# Side-chain replacements in a nanobody directed at ribosome-binding factor A

A surface rich in arginine and lysine poses a mixed chemical problem: these side chains end in charges that need water or polar partners, but also offer carbon chains to pack against. The site studied here, on ribosome-binding factor A from the Patescibacteria group, combines a helix bearing consecutive arginines with neighboring strands that carry further basic residues. All structures and binding effects described below came from computation rather than measurement.

Target sequence: MSGHRDQAEEALLMRLAARYIAREANRDSLITPTRATLAPGRTKATVYVSVFPDTAVESALSFLRRRQHDFFEFLKKESRLSPIPGVRFEFDLGEKNRQHLDDISRKL

Starting nanobody: EVKLVESGGGLVQPGGSLRLSCAASGSTRIINSMGWYRQTPGKQRDLVADIFSNGITFYGDSVKGRFTISRDNTKNTVYLQMNSLKPEDTAVYYCYGILSKDDDYWGQGTQVTVSS

Co-folded model of the target and the binder:
């Protein structure tokens, strides 16, 4: 039962992050939430993103990091999460590495 | 003008400890988020640790349980206690601070080298 609630809240965080990013970000890069992890106690979470093109990763992360507090306020207004987690944005290196390995496998 | 000044880097043997400090000068207000990233040549900067003004902390997976971040809001200073250091922890450590959604700051970096 607790695992089900955590998965539901992580999915909600991803949807809210996508909505926040769509509202706030410019069109020079594509920033896509790929997963979220909720820490034990549900007081903090990390939302992982991918960025296209690869050359925009540093600017996208800087943009998101500066808005971590604003996103917390967005969550307070747009969700019924209890508690409202503090959120950090991170680049999804795991997704990038998995995509690279998949590409190599397909070419074999 | 806000300026981040790192100190405490250096050479240490595997299994040793170091304590990094980063002081923010030129600001009369509490910085929203302060933390540490590290970079090895040819790689992107990785999160080491971050601490929000409300005390919430985040750690990179490879340092969790070994490193502890803390802050002194009265001095606008963040500390990183690094224990059980490994050769893989060798990197340039950059202090990073977020004052607002328009203002973020990087330090010049301090080298940490873990080698026998």
């Amino acid at each position: 039962m607790s695992g089900h609630r955590d998965q539901a809240e992580e999915a909600l965080l991803m949807r809210l992050a996508a909505r926040y990013i769509a509202r706030e970000a410019n069109r020079d890069s594509l920033i896509t939430p790929t997963r979220a992890t909720l820490a034990p106690g549900r007081t903090k979470a990390t939302v992982y993103v991918s960025v296209f093109p690869d050359t925009a990763v540093e600017s996208a992360l800087s943009f998101l990091r500066r808005r971590q507090h604003d996103f917390f306020e967005f969550l307070k207004k747009e969700s019924r999460l209890s508690p409202i987690p503090g959120v950090r944005f991170e680049f999804d290196l795991g997704e990038k590495n998995r995509q690279h390995l998949d590409d190599i496998s397909r070419k074999l | 003008e806000v300026k981040l000044v790192e100190s405490g880097g250096g050479l240490v043997q595997p299994g040793g400890s170091l304590r990094l400090s980063c002081a923010a000068s030129g600001s009369t207000r509490i910085i929203n988020s302060m933390g540490w990233y590290r970079q090895t040549p040819g790689k992107q900067r990785d999160l080491v640790a971050d601490i929000f003004s409300n005390g919430i902390t985040f750690y990179g997976d490879s340092v969790k349980g070994r490193f502890t971040i803390s802050r002194d809001n009265t001095k606008n200073t963040v500390y990183l206690q690094m224990n059980s250091l490994k050769p893989e922890d060798t990197a340039v450590y950059y202090c990073y601070g977020i004052l607002s959604k328009d203002d973020d700051y990087w330090g010049q970096g301090t080298q940490v080298t873990v080698s026998s």

Residues were numbered sequentially along each chain, without an antibody numbering scheme. Each variant was built on and compared with the reference, the best design up to that point. Replaced residues always belonged to the binder, and their contact partners to the target.

## The strand contact and CDR1

The first replacement, F58H, altered a CDR2 phenylalanine that lay against target Lys44, Val87 and Arg88. Relative to the reference, F58H was predicted to bind more weakly. The variant could not be placed on the target with confidence. Histidine's smaller, more polar ring may have covered the carbon portions of these strand residues less well.

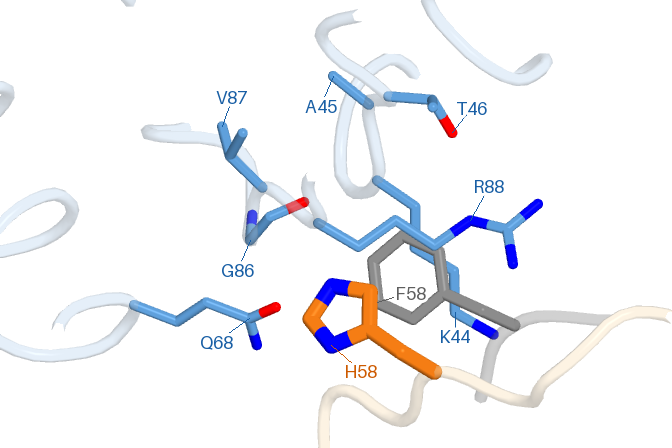
F58H near target Lys44, Val87 and Arg88, with the old side chain in gray, the new one in orange and target residues in blue. These views use one predicted model apiece and draw its polar contacts as dashes; the text goes by what most predictions agree on, which may be fewer bonds.

N32R changed a CDR1 asparagine that had no consistent partner. In this variant, the binder's predicted hold on the target was much stronger, and it became the reference. Arg32 only grazed target Arg66 and His69, too little to explain so large a gain, although its length may have helped it reach the helix.

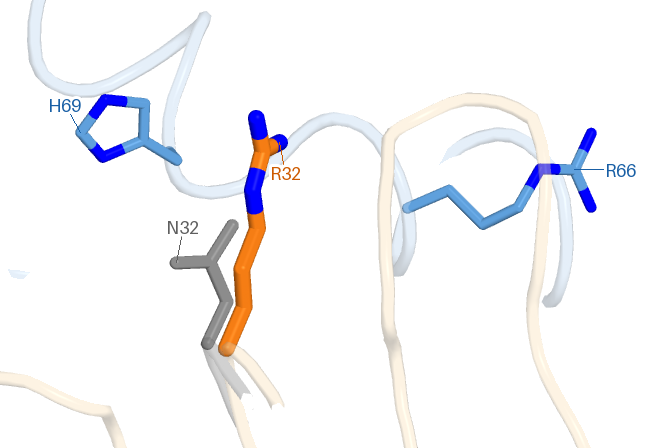
N32R with target Arg66 and His69.

## Around the helical arginines

D104N replaced a CDR3 aspartate that hydrogen-bonded to target Ser62 and lay against Arg66, forming a salt bridge with it. Modelled engagement of the target waned sharply, and no reliable binding geometry emerged. Because asparagine nearly matches aspartate in shape, the lost negative charge was the likely cause.

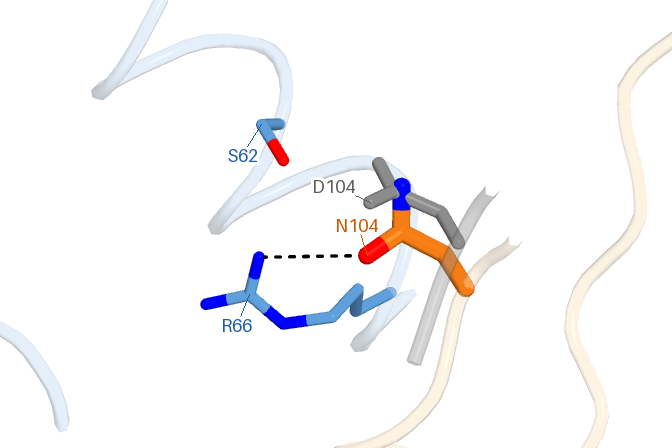
D104N with target Ser62 and Arg66.

Y96D exchanged a CDR3 tyrosine resting on target Arg65 for aspartate. Predicted affinity showed a steep decline from the reference. Asp96 found no steady partner and contacts shifted elsewhere: binder Lys101 gained a salt bridge to target Glu24, while binder Asp104 lost its hydrogen bond to target Ser62. A carboxylate that failed to pair with Arg65 may have been costly to shield from water.

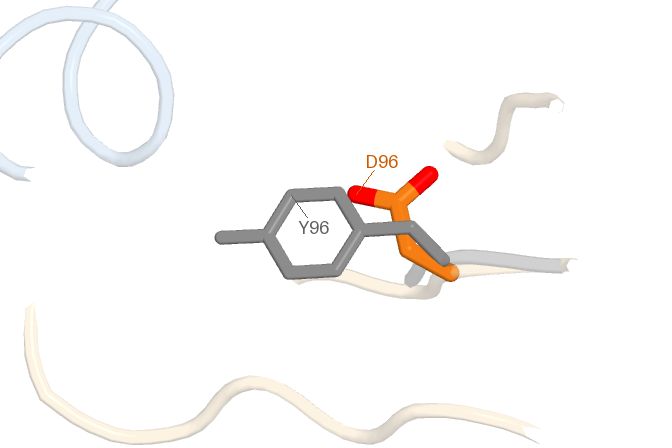
Y96D, with the reference laid onto the variant's pose and no target residue near enough to draw.

## Packing by CDR2 and CDR3

F52L removed a CDR2 ring that contacted target Val87 and Arg88. Compared with the reference, the variant was expected to bind less well. Leu52 touched Gly86 instead, and binder Ser53 gained a hydrogen bond to target His69. These new contacts apparently did not compensate for losing a broad aromatic surface.

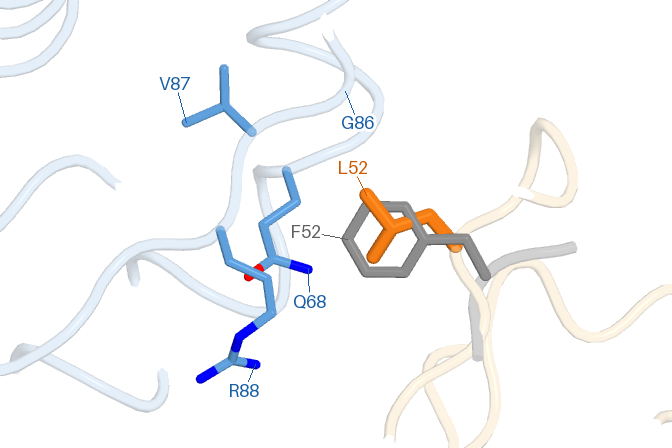
F52L with target Gln68, Gly86, Val87 and Arg88.

I98L substituted an isomer for the CDR3 isoleucine lying across target Arg65 and Arg66. The computed hold on the target was far weaker, and the binder's position became uncertain. Since size and hydrophobicity scarcely changed, the fit may have depended on isoleucine's branching close to the backbone.

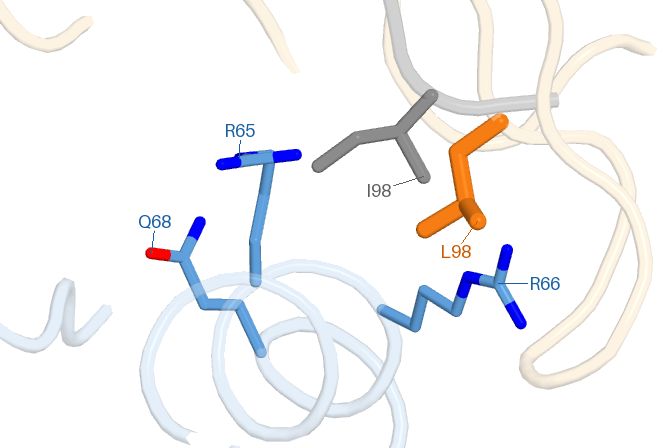
I98L with target Arg65, Arg66 and Gln68.

F58L returned to Phe58, which in this reference rested on target Lys44 and Arg88. Predicted engagement fell greatly, with no dependable arrangement of the complex. Hydrophobicity alone thus seemed insufficient, perhaps because leucine lacked a flat aromatic face to lay against the basic side chains.

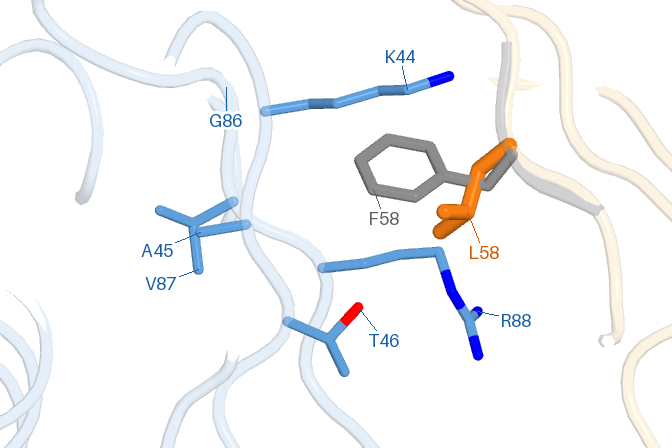
F58L, laid onto the reference pose, with target Lys44, Val87 and Arg88.

## The loop margins and the Arg66 contact

K101T shortened a CDR3 lysine whose backbone hydrogen-bonded to target Arg66. Affinity was predicted to decline from that of the reference. Thr101 kept the backbone bond and added contact with Arg67, so the contacts did not explain the result. Lysine's reach toward nearby acidic residues may have mattered.

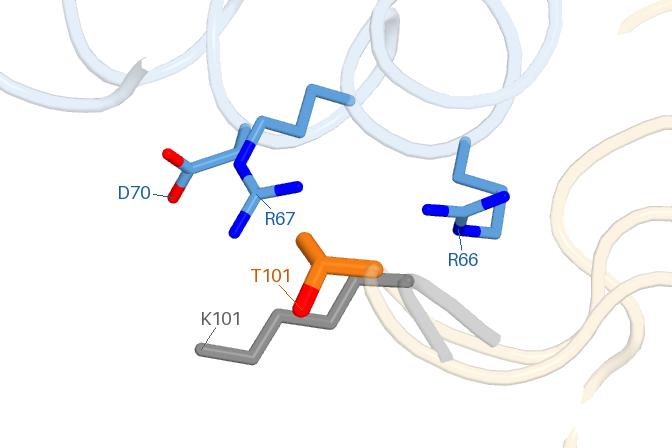
K101T with target Arg66, Arg67 and Asp70.

I56H placed histidine at a CDR2 position that had leaned on target Lys44. Relative to the reference, I56H was predicted to bind much worse. The binder adopted a different pose, in which His56 lay against and hydrogen-bonded to Glu73 and Lys76. These bonds belonged to a rearranged interface, apparently a poor substitute for the original one.

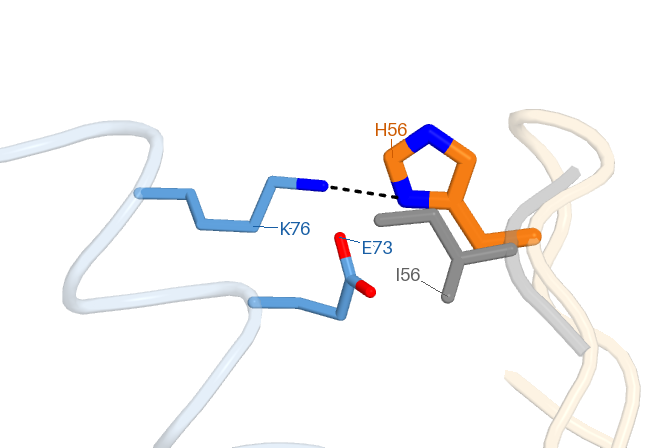
I56H with target Glu73 and Lys76, the reference laid onto the variant's pose.

D104Y put tyrosine in place of the aspartate paired with target Ser62 and Arg66. The modelled grip on the target was much weaker, and the variant had no well-defined placement. Both a similarly shaped amide and a large ring had now fared poorly here, supporting a need for the carboxylate.

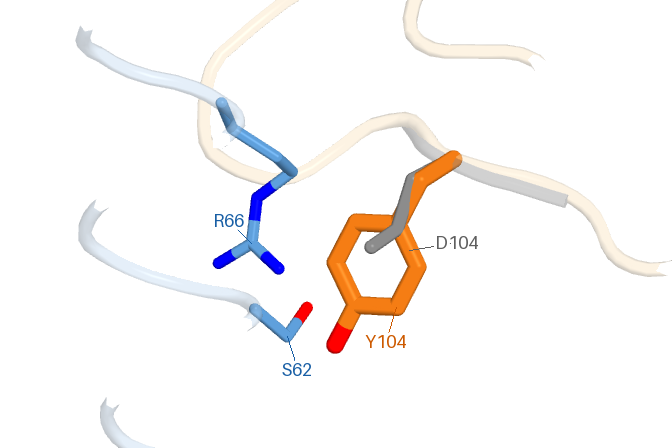
D104Y, laid onto the reference pose, with target Ser62 and Arg66.

## Between the helix and the strands

F52W enlarged the ring that touched target Val87 and Arg88. Predicted engagement intensified, and the variant became the reference, carrying N32R/F52W. Trp52 lay against Gln68, His69 and Phe72 of the helix as well as Gly86 of the strand, suggesting that the indole spanned the two elements better than phenylalanine. Binder Asp50 gained a hydrogen bond to target Gln68, although those from binder Tyr37 and Asp104 to target Arg65 and Ser62, respectively, were lost.

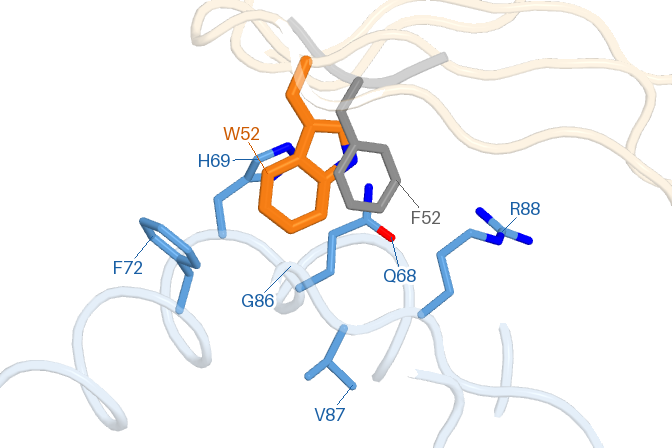
F52W with target Gln68, His69, Phe72, Gly86, Val87 and Arg88.

## The flanks of CDR3 and CDR2

D103Q neutralized a CDR3 aspartate with no persistent target contact. Computed affinity showed no real departure from the reference, which was retained. Gln103 merely brushed Arg66. Unlike its neighbor Asp104, this aspartate had no salt bridge to lose, which probably made its charge dispensable.

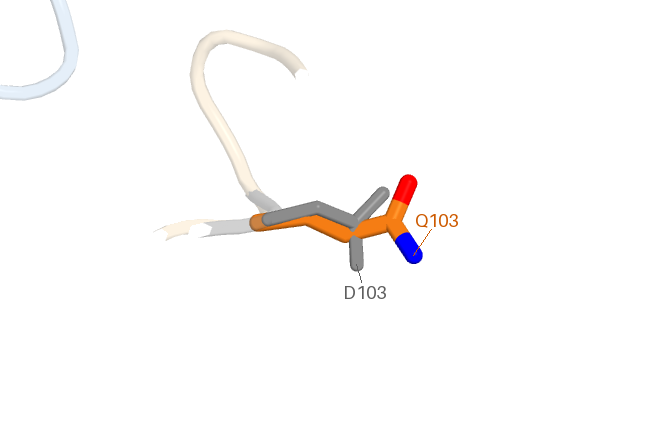
D103Q, with no target residue near enough to draw.

T57W altered a CDR2 threonine that hydrogen-bonded to target Lys44 through its backbone. The variant was expected to bind about as well as the reference and was not adopted. Trp57 rested on Lys44, and binder Ile56 reached target Phe72 and Gly86. The backbone bond disappeared, however, as did a hydrogen bond from binder Tyr37 to target Arg88, so gains and losses may have cancelled.

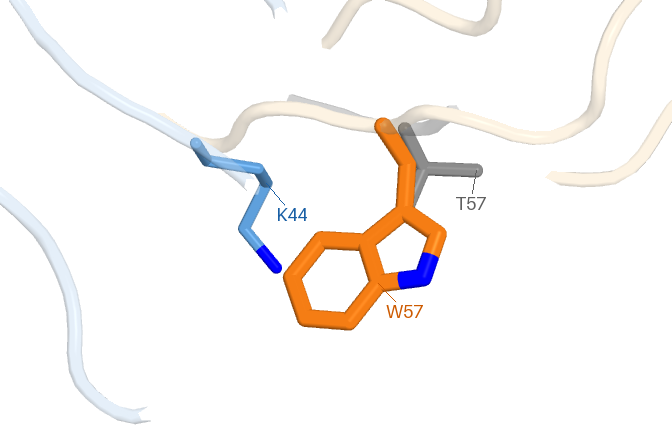
T57W with target Lys44.

Y96T revisited Tyr96, which now both lay against and hydrogen-bonded to target Arg65. The predicted hold was essentially unchanged, and tyrosine was kept. Thr96 preserved both interactions, while binder Asp104 gained a salt bridge to Arg65 and binder Ile98 lost contact with target His69. The ring thus appeared dispensable, and the earlier penalty for aspartate more plausibly reflected its charge than its small size.

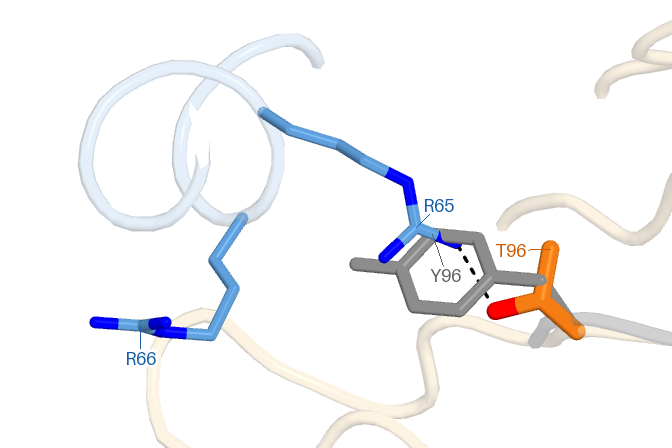
Y96T with target Arg65 and Arg66.

## The Trp52 contact and the CDR3 tip

W52N replaced the tryptophan spanning target Gln68, His69, Phe72 and Gly86. Modelled engagement waned markedly, and no trustworthy complex was obtained. Together with the leucine and tryptophan results, this suggested a need for a large aromatic surface, which a short amide could not supply.

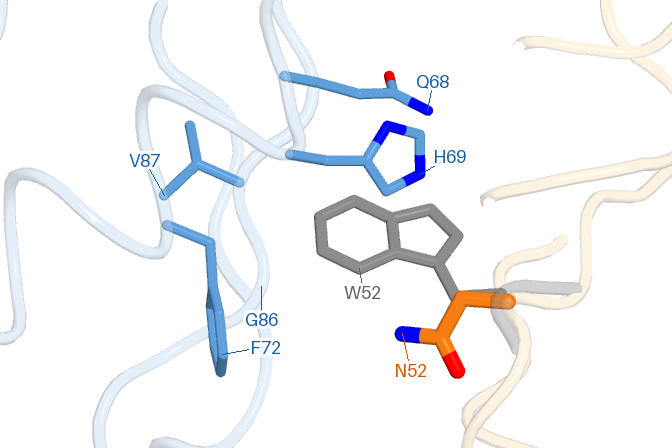
W52N, laid onto the reference pose, with target Gln68, His69, Phe72 and Gly86.

S100E introduced an acid at a CDR3 serine that only skimmed target Arg66. Predicted affinity improved over the reference, and the replacement was carried forward. Glu100 itself made no steady contact. Binder Lys101 traded its backbone bond to target Arg66 for a salt bridge to Glu24, while binder Ser33 and Ile56 met target His69 and Lys44, respectively. The benefit was probably indirect, through loop positioning or longer-range attraction to the arginines.

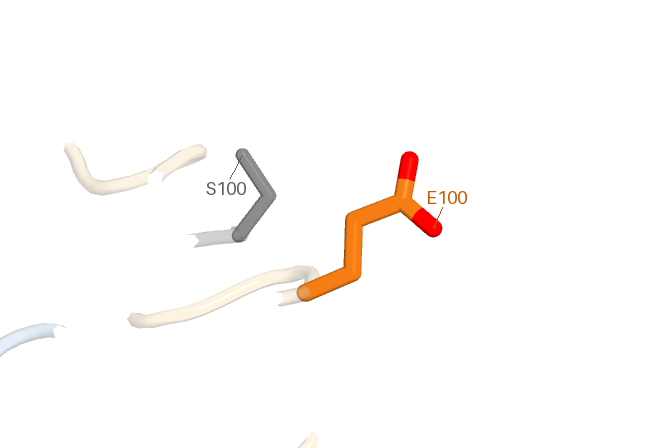
S100E, with no target residue near enough to draw.

## The strand contact at Lys44 and Arg88

F58P replaced Phe58, by then in contact with target Lys44, Gly86 and Arg88. Relative to the reference, F58P was predicted to bind far worse, and its orientation on the target was unresolved. Proline removed the aromatic face and may also have distorted the binder's backbone.

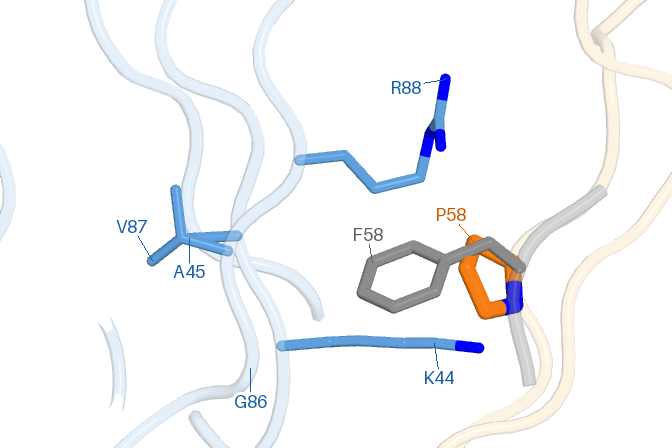
F58P, laid onto the reference pose, with target Lys44, Gly86 and Arg88.

F58Y added a hydroxyl to the same ring that covered target Lys44, Gly86 and Arg88. The computed hold on the target was weaker. Tyr58 stayed against Lys44 and Arg88 and hydrogen-bonded to the backbone of Gly86 and Val87, but binder Trp106 lost contact with target Arg65. The new bonds may not have repaid the cost of burying a hydroxyl and shifting the binder.

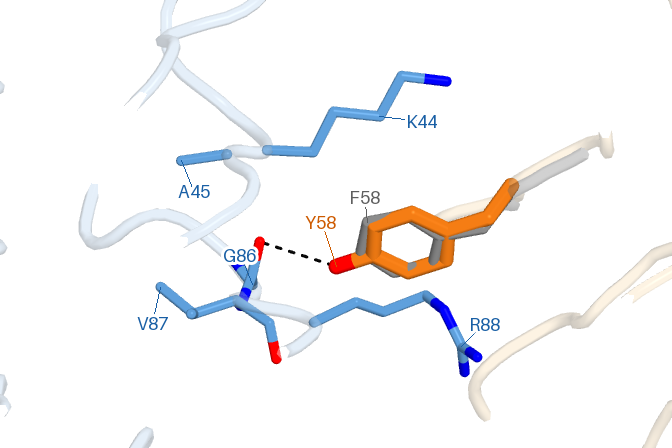
F58Y with target Lys44, Gly86, Val87 and Arg88.

## The resulting interface

The best design overall carried N32R/F52W/S100E. It was predicted to bind far better than the starting nanobody, with a confidently modelled interface.

Final sequence: EVKLVESGGGLVQPGGSLRLSCAASGSTRIIRSMGWYRQTPGKQRDLVADIWSNGITFYGDSVKGRFTISRDNTKNTVYLQMNSLKPEDTAVYYCYGILEKDDDYWGQGTQVTVSS

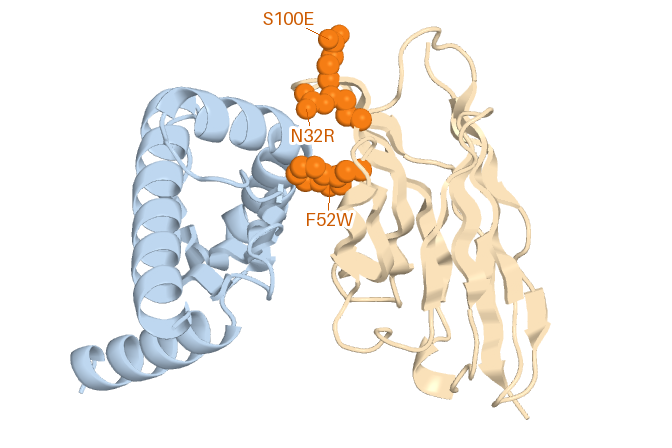
The final complex, with the target in pale blue, the binder in pale orange and the side chains differing from the start as orange spheres.

In this model, binder Arg32 lay against target His69 and formed a salt bridge with Glu73, offering a possible explanation for its benefit. CDR3 complemented the target's charges, with binder Lys101 pairing with Glu24 and Asp70, and binder Asp102 with Arg66 and Arg67. Binder framework residues also contributed: Tyr37 and Trp106 lay against target Arg65, and Leu47 against target Arg88.

## What the target favors

The predictions favored a binder with aromatic residues covering the strands and their junction with the helix. At binder position 52, tryptophan best spanned target Gln68, His69, Phe72 and Gly86. At position 58, against target Lys44 and Arg88, phenylalanine surpassed every alternative tried, with polar rings costing less than leucine or proline. Isoleucine was preferred to leucine at 98 and to histidine at 56.

Charge was favored at particular binder positions: arginine at 32, glutamate at 100, lysine at 101 and aspartate at 104. Position 96 accepted tyrosine or threonine, both neutral and hydroxyl-bearing, while 57 and 103 each tolerated the replacement tried. The predictions argued against shrinking the ring at 52, removing the acid at 104, or placing aspartate at 96 despite the nearby arginine. They also cautioned against equating new hydrogen bonds with tighter binding, since those formed by His56 and Tyr58 of the binder accompanied lower predicted affinity.